The target was a GntR family transcriptional regulator from Anaerotruncus.

Target sequence (possibly a single domain): MAEATIKSRVYNAVWNDIIDGAYDWNYVFNEKSLVEKYGVSKSPVRDALLELCKDNVLRSIPRYGYEIVRIPEKQLREMIDMRVLIETASLRQCFSSLGHAEFDTLREYNLRSRLLLLDKSSTARDLWDDNMQFHRRLYSFSNNEFGMTILDRCMQMQTMAYVQLYRFTQDTHKIMTSTSHERIEQLIVDGDCEGAIRALQNDIRSIRAAQNAKEEGFDCVPWS

Starting minibinder: MKIRFTAEDLKILARLVRRYGYDDSRDYRFLLSTANSSDPRPEDRERAVKIARRAILRRRRRR

This is the structural model for those sequences.
């Protein structure tokens, strides 16, 4: 990972606190409180806040500070739809060039996911981040750097929307897709492009299915 | 039902542990020995998985 700047550390600290529920929805950030909280100078704090606004995490309230952006459920659906479009196009574009190095990478990610599932200390956030990392790694095989920035933005906003609607709970196994990710992996290894595309689509959309299952009272994650 | 790890999976886990620079040489040697066995015993597989889990997941908490 590239060396972090003071601005980047402030950005990430604020982001993680928001996602982990350290602030309620009507909390207002200001430069002074963040300077005191993180023990850093005013300039990197201001720059981090401006960048959080640019990324639609915060919104400036003139003369008051910065509020957390509320993301409507419709925008969550739109972000999921966008992910389906760009992730499946990415996989289709690079499919014929995937080889043993990519297969080994996918195996490694999926084994790490299994270890997280076994680890009793794994949090809902850990499982969520692991899911997103699988998709980012798969997307990276197409070497589309611009597309990766779009995917990262979609995932950031999807994370914001999810936390605002559901919060991370112990019942995050419904959003875990380790069996689904391993099926995607197997289809790729078998050379079944259209099968892998369909499995990838279903996986990305499963966040909606997990929501529906929660609303209907399903709490099980299949084990084999 | 249990989450399972095959002998091939153990080889991959050992490679990951090496890449992360895990430096408990006794634990690493046990993992590597078990991963290279053609038919490791279930209890040895379970211990190997525990070693890999400790080494790999410890690094996940970095920011």
């Amino acid at each position: 990972m590239a060396e972090a700047t003071i601005k980047s550390r402030v950005y990430n600290a604020v982001w993680n606190d928001i996602i982990d529920g350290a602030y309620d929805w009507n909390y207002v950030f200001n430069e002074k409180s963040l300077v005191e909280k993180y023990g850093v100078s005013k300039s990197p704090v201001r720059d981090a806040l401006l960048e959080l606004c640019k990324d639609n995490v915060l919104r400036s309230i003139p003369r008051y500070g910065y509020e957390i952006v509320r993301i409507p459920e419709k925008q969550l659906r739109e972000m999921i739809d966008m992910r389906v479009l760009i992730e499946t196009a990415s996989l289709r574009q690079c499919f014929s060039s995937l080889g043993h190095a990519e297969f080994d990478t996918l195996r490694e990610y999926n084994l790490r996911s299994r270890l997280l599932l076994l680890d009793k200390s794994s949090t809902a956030r850990d499982l969520w981040d692991d899911n997103m990392q699988f998709h980012r790694r798969l997307y990276s095989f197409s070497n589309n750097e611009f597309g990766m920035t779009i995917l990262d933005r979609c995932m950031q906003m999807q994370t914001m929307a999810y936390v605002q609607l559901y919060r991370f709970t112990q019942d995050t196994h419904k959003i875990m897709t380790s069996t689904s990710h391993e099926r995607i992996e197997q289809l790729i290894v078998d050379g079944d492009c259209e099968g892998a595309i369909r499995a990838l689509q279903n996986d990305i959309r499963s966040i909606r299915a997990a929501q529906n299952a929660k609303e209907e009272g399903f709490d099980c994650v299949p084990w084999s | 039902m249990k989450i399972r790890f095959t002998a091939e999976d153990l080889k991959i886990l050992a490679r990951l542990v090496r890449r992360y620079g895990y430096d408990d040489s006794r634990d690493y040697r046990f993992l590597l020995s078990t991963a290279n066995s053609s038919d490791p015993r279930p209890e040895d597989r379970e211990r190997a998985v525990k070693i890999a889990r400790r080494a790999i997941l410890r690094r996940r908490r970095r920011r």

All structures and effects on binding described here were computational predictions rather than measurements.

## Design 1

Changing binder arginine 53 to lysine, arginine 54 to glutamate and arginine 58 to histidine gave a higher-ranking design, which became the template. Lys53, in helix 3, lay against target Leu115 and Asp119 as arginine had, and position 54 stayed off the interface. His58, in the following loop, gained a hydrogen bond to target Asp119, a possible source of the improvement.

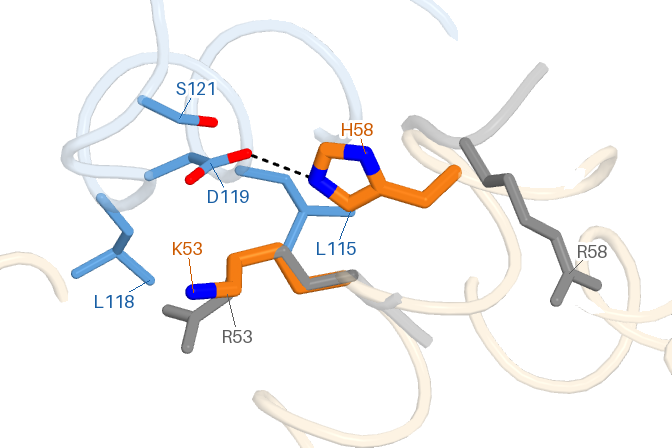
Arginine 53 to lysine and arginine 58 to histidine near target Leu115 and Asp119, with old side chains gray, new ones orange and target residues blue. The close-ups each come from a single predicted structure, whose polar contacts are dashed; a bond that most other predictions lack is treated as absent in the text.

## Design 2

With leucine 16 changed to arginine and alanine 52 to threonine, the binder ranked far below the template. Leu16, in helix 1, had rested on target Glu108, while Ala52, in helix 3, had grazed target Leu115. Arginine might have paired with the glutamate, but no reliable complex emerged, leaving the cause unresolved.

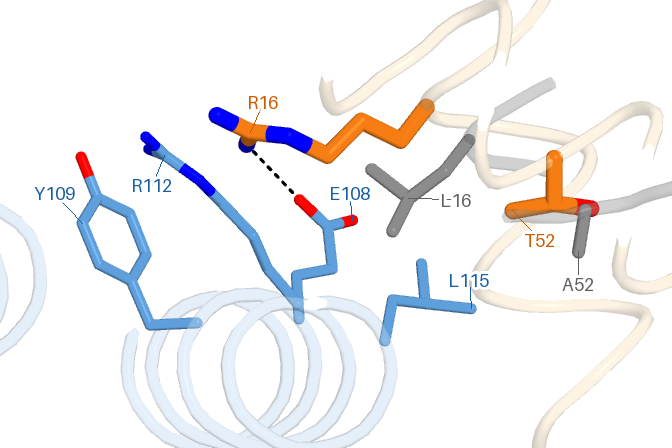
Leucine 16 to arginine and alanine 52 to threonine, with target Glu108, Arg112 and Leu115.

## Design 3

Substituting isoleucine 3 to aspartate, leucine 16 to asparagine and histidine 58 to valine led to much worse predicted binding and an uncertain placement. Binder Ile3, in the N-terminal loop, had covered target Arg114, Leu117 and Leu118. Polar side chains at 3 and 16 may have weakened packing, and valine could not reproduce the histidine's hydrogen bond to target Asp119.

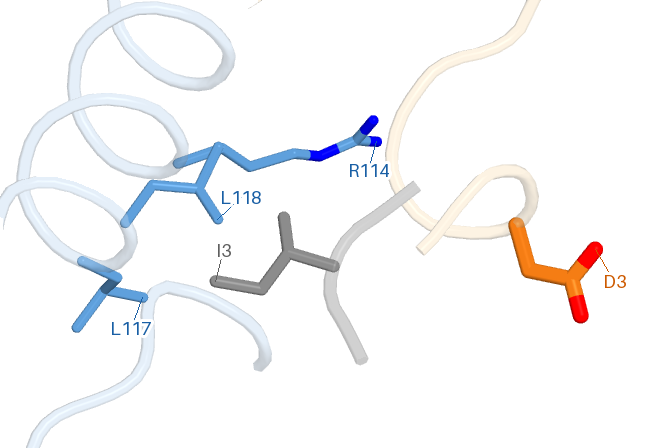
Isoleucine 3 to aspartate, overlaid on the template's pose, with target Arg114, Leu117 and Leu118.

## Design 4

The combination of phenylalanine 5 to tyrosine, leucine 16 to valine and alanine 52 to proline ranked far lower. Binder Phe5 had nestled among target Leu111, Arg114, Leu115 and Leu118, mostly nonpolar surroundings for an added hydroxyl. Proline could also have disrupted helix 3, although the model was too uncertain to distinguish these explanations.

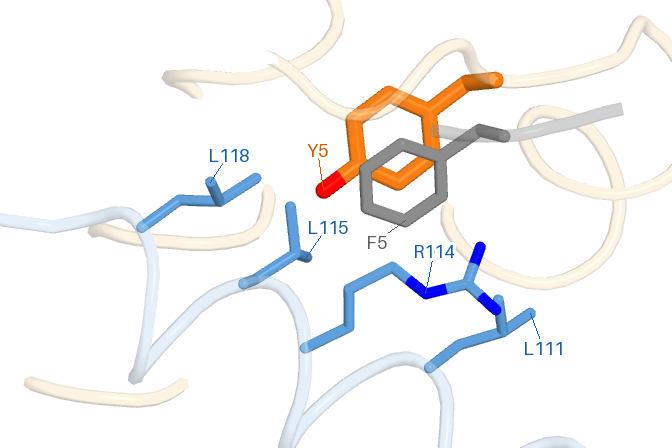
Phenylalanine 5 to tyrosine, with target Leu111, Arg114, Leu115 and Leu118.

## Design 5

Aspartate 9 to glutamate, together with alanine 52 to glycine, was predicted to bind much worse, with no dependable binding mode. Binder Asp9, in helix 1, had touched target Leu111 and formed a salt bridge with target Arg114. Glutamate preserved the charge but its extra length may have spoiled the geometry, or glycine may have loosened helix 3.

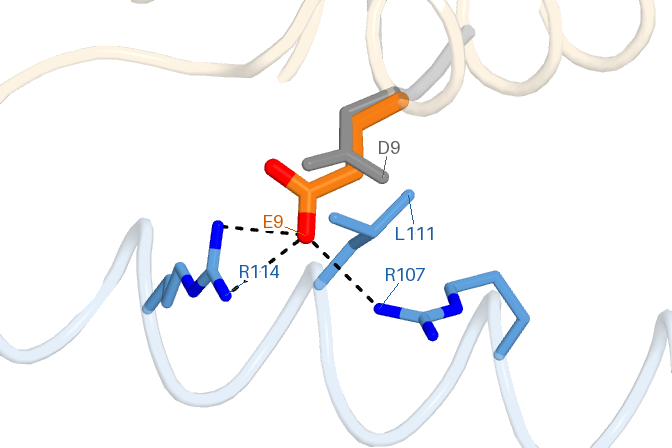
Aspartate 9 to glutamate, with target Arg107, Leu111 and Arg114.

## Design 6

Changing isoleucine 3 to leucine, isoleucine 12 to leucine and histidine 58 to arginine lowered the ranking. Binder Leu3 lost its predecessor's packing, suggesting that shape mattered as well as hydrophobicity. Leu12, in helix 1, kept target Arg107 and Leu111 but lost Glu108, and Arg58 lacked the hydrogen bond to target Asp119. A new hydrogen bond from binder Tyr20 to target Arg112 evidently did not compensate.

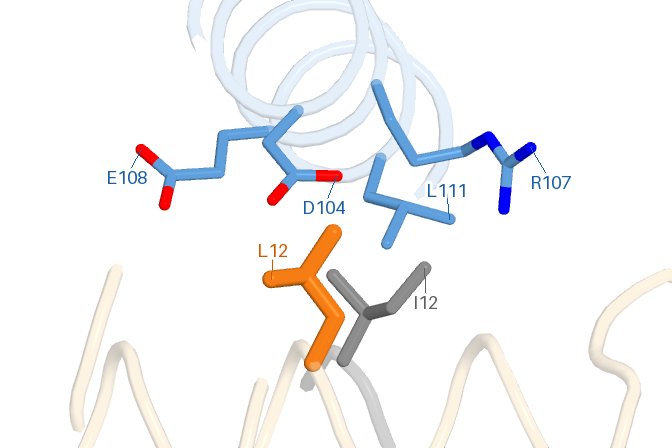
Isoleucine 12 to leucine, with target Arg107, Glu108 and Leu111.

## Design 7

A binder carrying isoleucine 3 to valine, phenylalanine 5 to methionine and arginine 19 to tyrosine ranked much lower and could not be placed with confidence. The smaller valine and flexible methionine may have covered the target's leucines less well. Tyrosine also removed the charge through which Arg19, in helix 1, had paired with target Glu108.

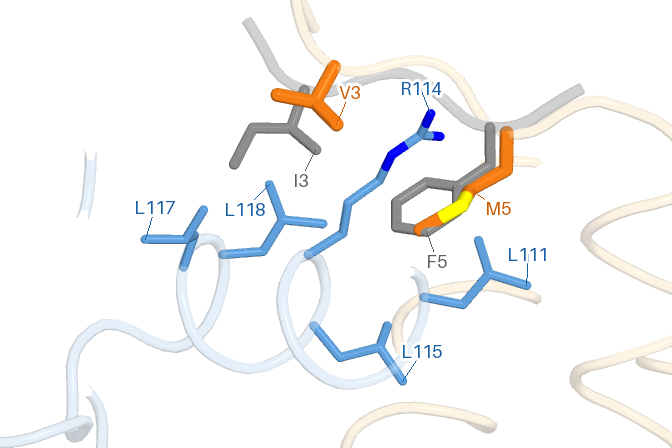
Phenylalanine 5 to methionine and isoleucine 3 to valine, with target Leu111, Arg114, Leu115, Leu117 and Leu118.

## Design 8

Predicted binding fell sharply with alanine 52 to methionine and leucine 57 to glutamate, and no convincing complex formed. Binder Leu57, in helix 3, had contacted target Leu115, Leu116 and Asp119, so glutamate would have brought a negative charge beside leucines and another acid. Crowding by Met52 could also have contributed.

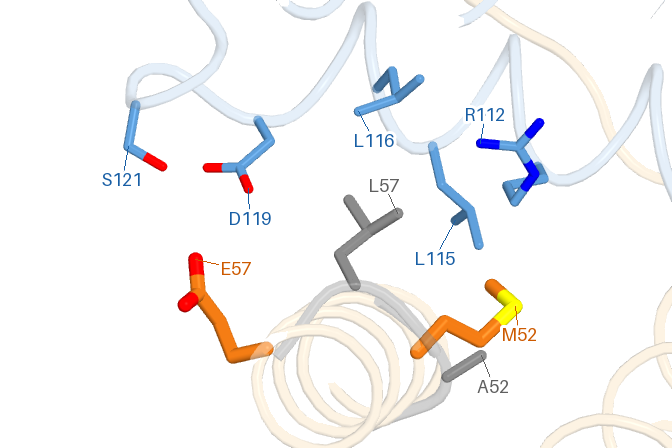
Leucine 57 to glutamate and alanine 52 to methionine, overlaid on the template's pose, with target Leu115, Leu116 and Asp119.

## Design 9

Leucine 16 to methionine and asparagine 36 to tyrosine yielded a binder that was predicted to bind better and was adopted as the template. Met16 lay on target Glu108 just as leucine had, and position 36, in helix 2, made no persistent contact with either side chain. Unbranched methionine may have fitted more easily, but the contacts did not account for the gain.

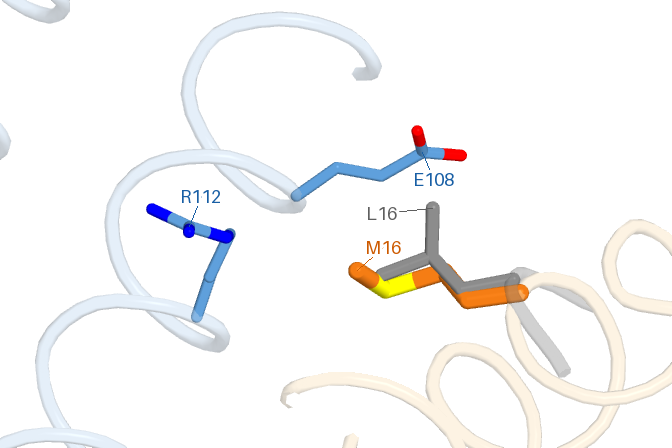
Leucine 16 to methionine, with target Glu108 and Arg112.

## Design 10

Arginine 4 to threonine, isoleucine 12 to valine and tyrosine 20 to leucine raised the ranking, and all were carried forward. Binder Thr4 retained a hydrogen bond to target Arg114 through its backbone. Val12, β-branched like isoleucine, still met target Arg107 and Leu111, while position 20 had no lasting contact before or after. Removing a positive charge near target Arg114 may have helped, though the contacts offered no clear explanation.

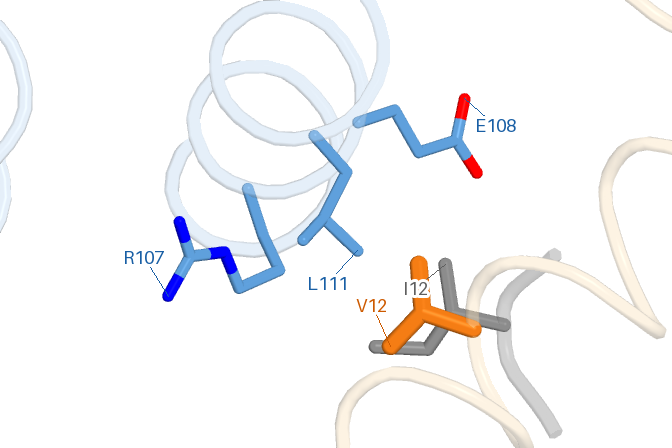
Isoleucine 12 to valine, with target Arg107, Glu108 and Leu111.

## Design 11

The design with methionine 1 to asparagine, threonine 4 to glutamine and valine 49 to tyrosine ranked below the template. Binder Asn1 lost a marginal contact with target Thr179, and Gln4 kept the backbone hydrogen bond. Tyr49, in helix 3, pressed on target Leu115 and Leu118, which valine had only brushed, and binder Phe5 regained target Leu118. However, binder Lys53 lost a salt bridge to target Asp119 present in the template, perhaps outweighing the added packing.

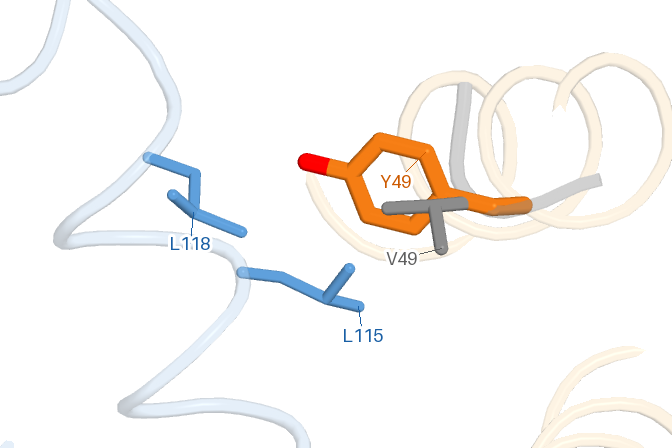
Valine 49 to tyrosine, with target Leu115 and Leu118.

## Design 12

Threonine 4 to aspartate with lysine 53 to leucine left the ranking essentially unchanged, and neither was retained. Binder Asp4 preserved the backbone hydrogen bond to target Arg114. Leu53 gave up the salt bridge but still touched target Asp119, and shifted from target Leu115 to Leu118. The bridge thus appeared dispensable, unless the new packing or Asp4 offset its loss.

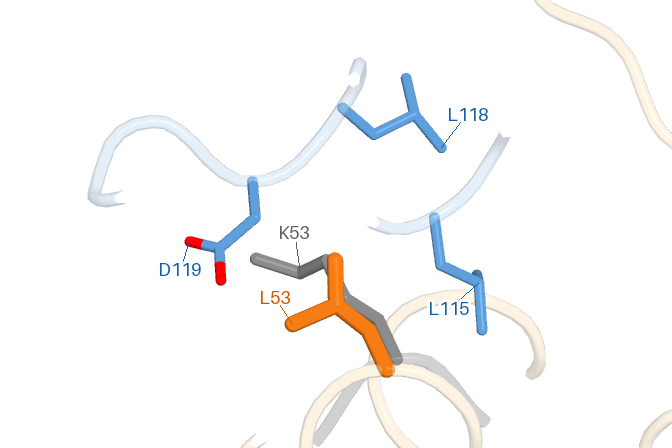
Lysine 53 to leucine, with target Leu115, Leu118 and Asp119.

## Design 13

Substituting phenylalanine 5 to leucine, aspartate 9 to asparagine and methionine 16 to phenylalanine was predicted to make binding far worse. The model gave no trustworthy arrangement, so any cause was conjectural. Binder Leu5 offered less surface to target Leu111 and Leu115, neutral Asn9 could not form the salt bridge with target Arg114, and Phe16 may have been too bulky beside target Glu108.

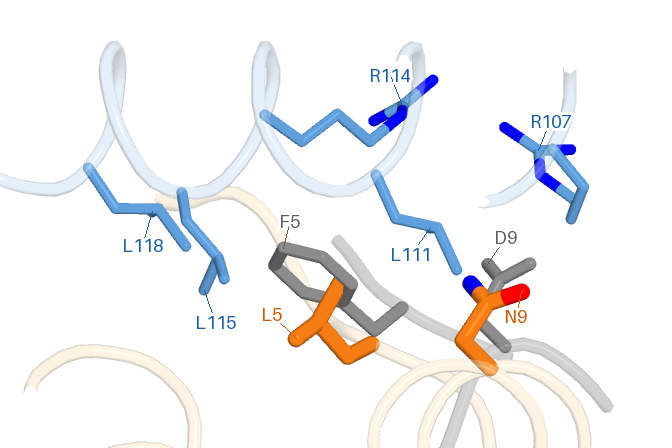
Phenylalanine 5 to leucine and aspartate 9 to asparagine, with target Leu111, Arg114 and Leu115.

## Design 14

Alanine 7 to leucine, arginine 26 to alanine and arginine 61 to alanine ranked about level with the template, which was kept. These binder positions, in helix 1, helix 2 and the C-terminal loop respectively, had no consistent target contact before or after, which probably explained the tolerance.

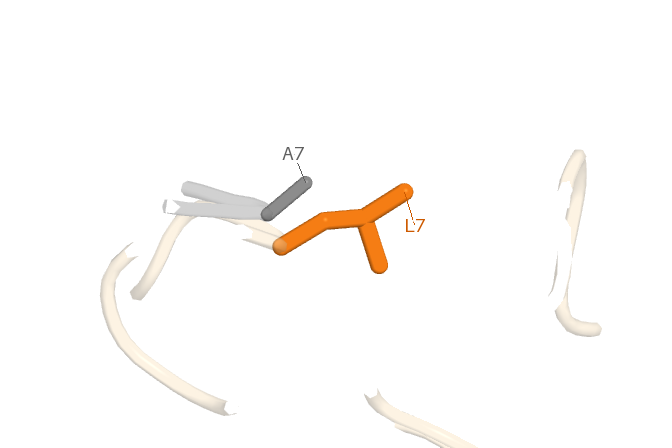
Alanine 7 to leucine, with no target residue near enough to be drawn.

## Design 15

With methionine 1 to glutamine and isoleucine 3 to aspartate, the binder was predicted to bind worse. Gln1 lost the faint contact with target Thr179. Asp3 merely skimmed target Leu118, whereas isoleucine had covered target Arg114, Leu117 and Leu118. This lost nonpolar packing was the likelier cause, even though binder Phe5 picked up target Leu118.

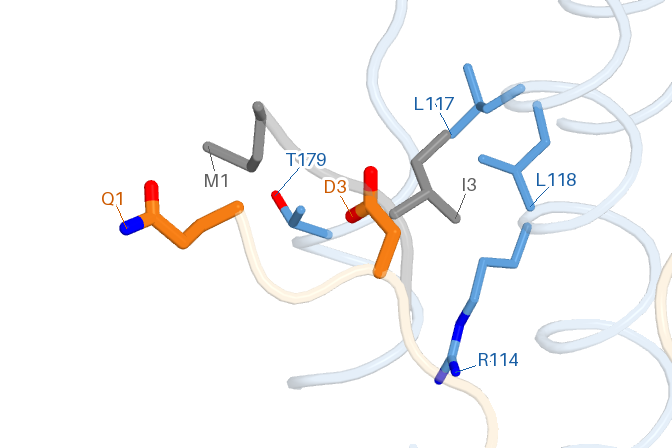
Isoleucine 3 to aspartate and methionine 1 to glutamine, with target Arg114, Leu117, Leu118 and Thr179.

## Design 16

Arginine 19 to alanine, lysine 53 to arginine and leucine 57 to phenylalanine produced a lower-ranking binder. Ala19 lost the salt bridge to target Glu108, and Arg53 kept its packing but no longer formed one with target Asp119. Phe57 stayed on target Leu115 and Leu116 while trading Asp119 for Arg112, and neighboring binder Ile56 lost target Leu115. Either the missing ion pairs or the bulkier ring could have been responsible.

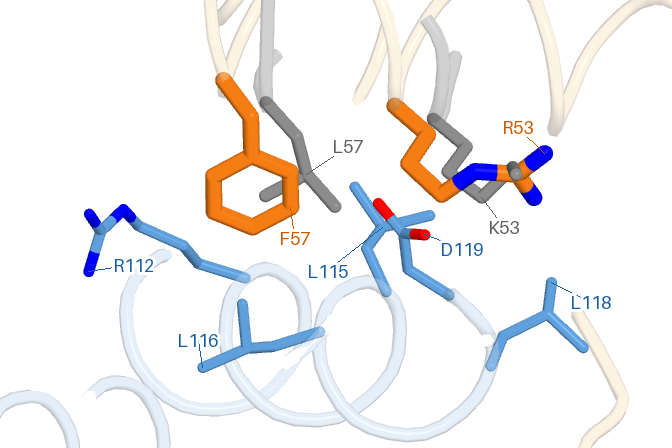
Leucine 57 to phenylalanine and lysine 53 to arginine, with target Arg112, Leu115, Leu116 and Asp119.

## Final design and target preferences

Design 10, which also carried the substitutions of designs 1 and 9, was the best overall. It ranked far above the starting binder and had a confidently predicted interface.

Final sequence: MKITFTAEDLKVLARMVRRLGYDDSRDYRFLLSTAYSSDPRPEDRERAVKIAKEAILHRRRRR

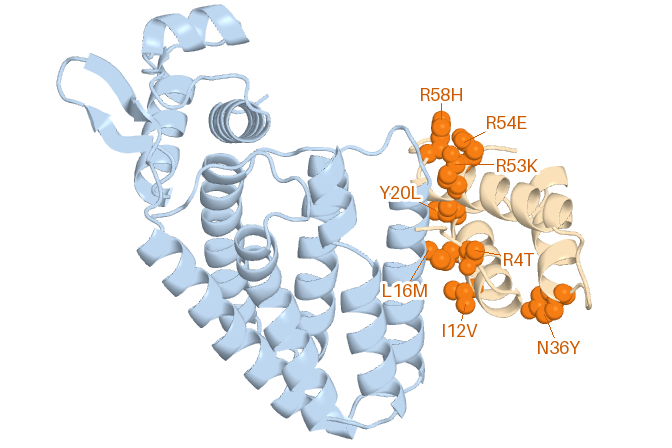
The final complex, with the target pale blue, the binder pale orange and side chains differing from the start shown as orange spheres.

The predictions favored nonpolar coverage of the target helix bearing Leu111 and Leu115 through Leu118. The binder supplied this with β-branched Ile3, aromatic Phe5 and aliphatic Val12, Leu13, Ile56 and Leu57, while Met16 rested on target Glu108. Around this patch they favored complementary charges: binder Asp9 for target Arg114, Arg19 for target Glu108 and, less strictly, Lys53 for target Asp119. Binder position 4 bonded through its backbone and accepted varied side chains. His58 remained, but its early hydrogen bond was absent from the final model.

The predictions argued against acids at binder positions 3 and 57, large rings at 16, 49 and 57, and replacing Ile3, Phe5, Asp9 or Arg19. Every design altering Ala52 also ranked far lower, despite that residue's minimal target contact. Because substitutions were always made in combination, these preferences remained inferences.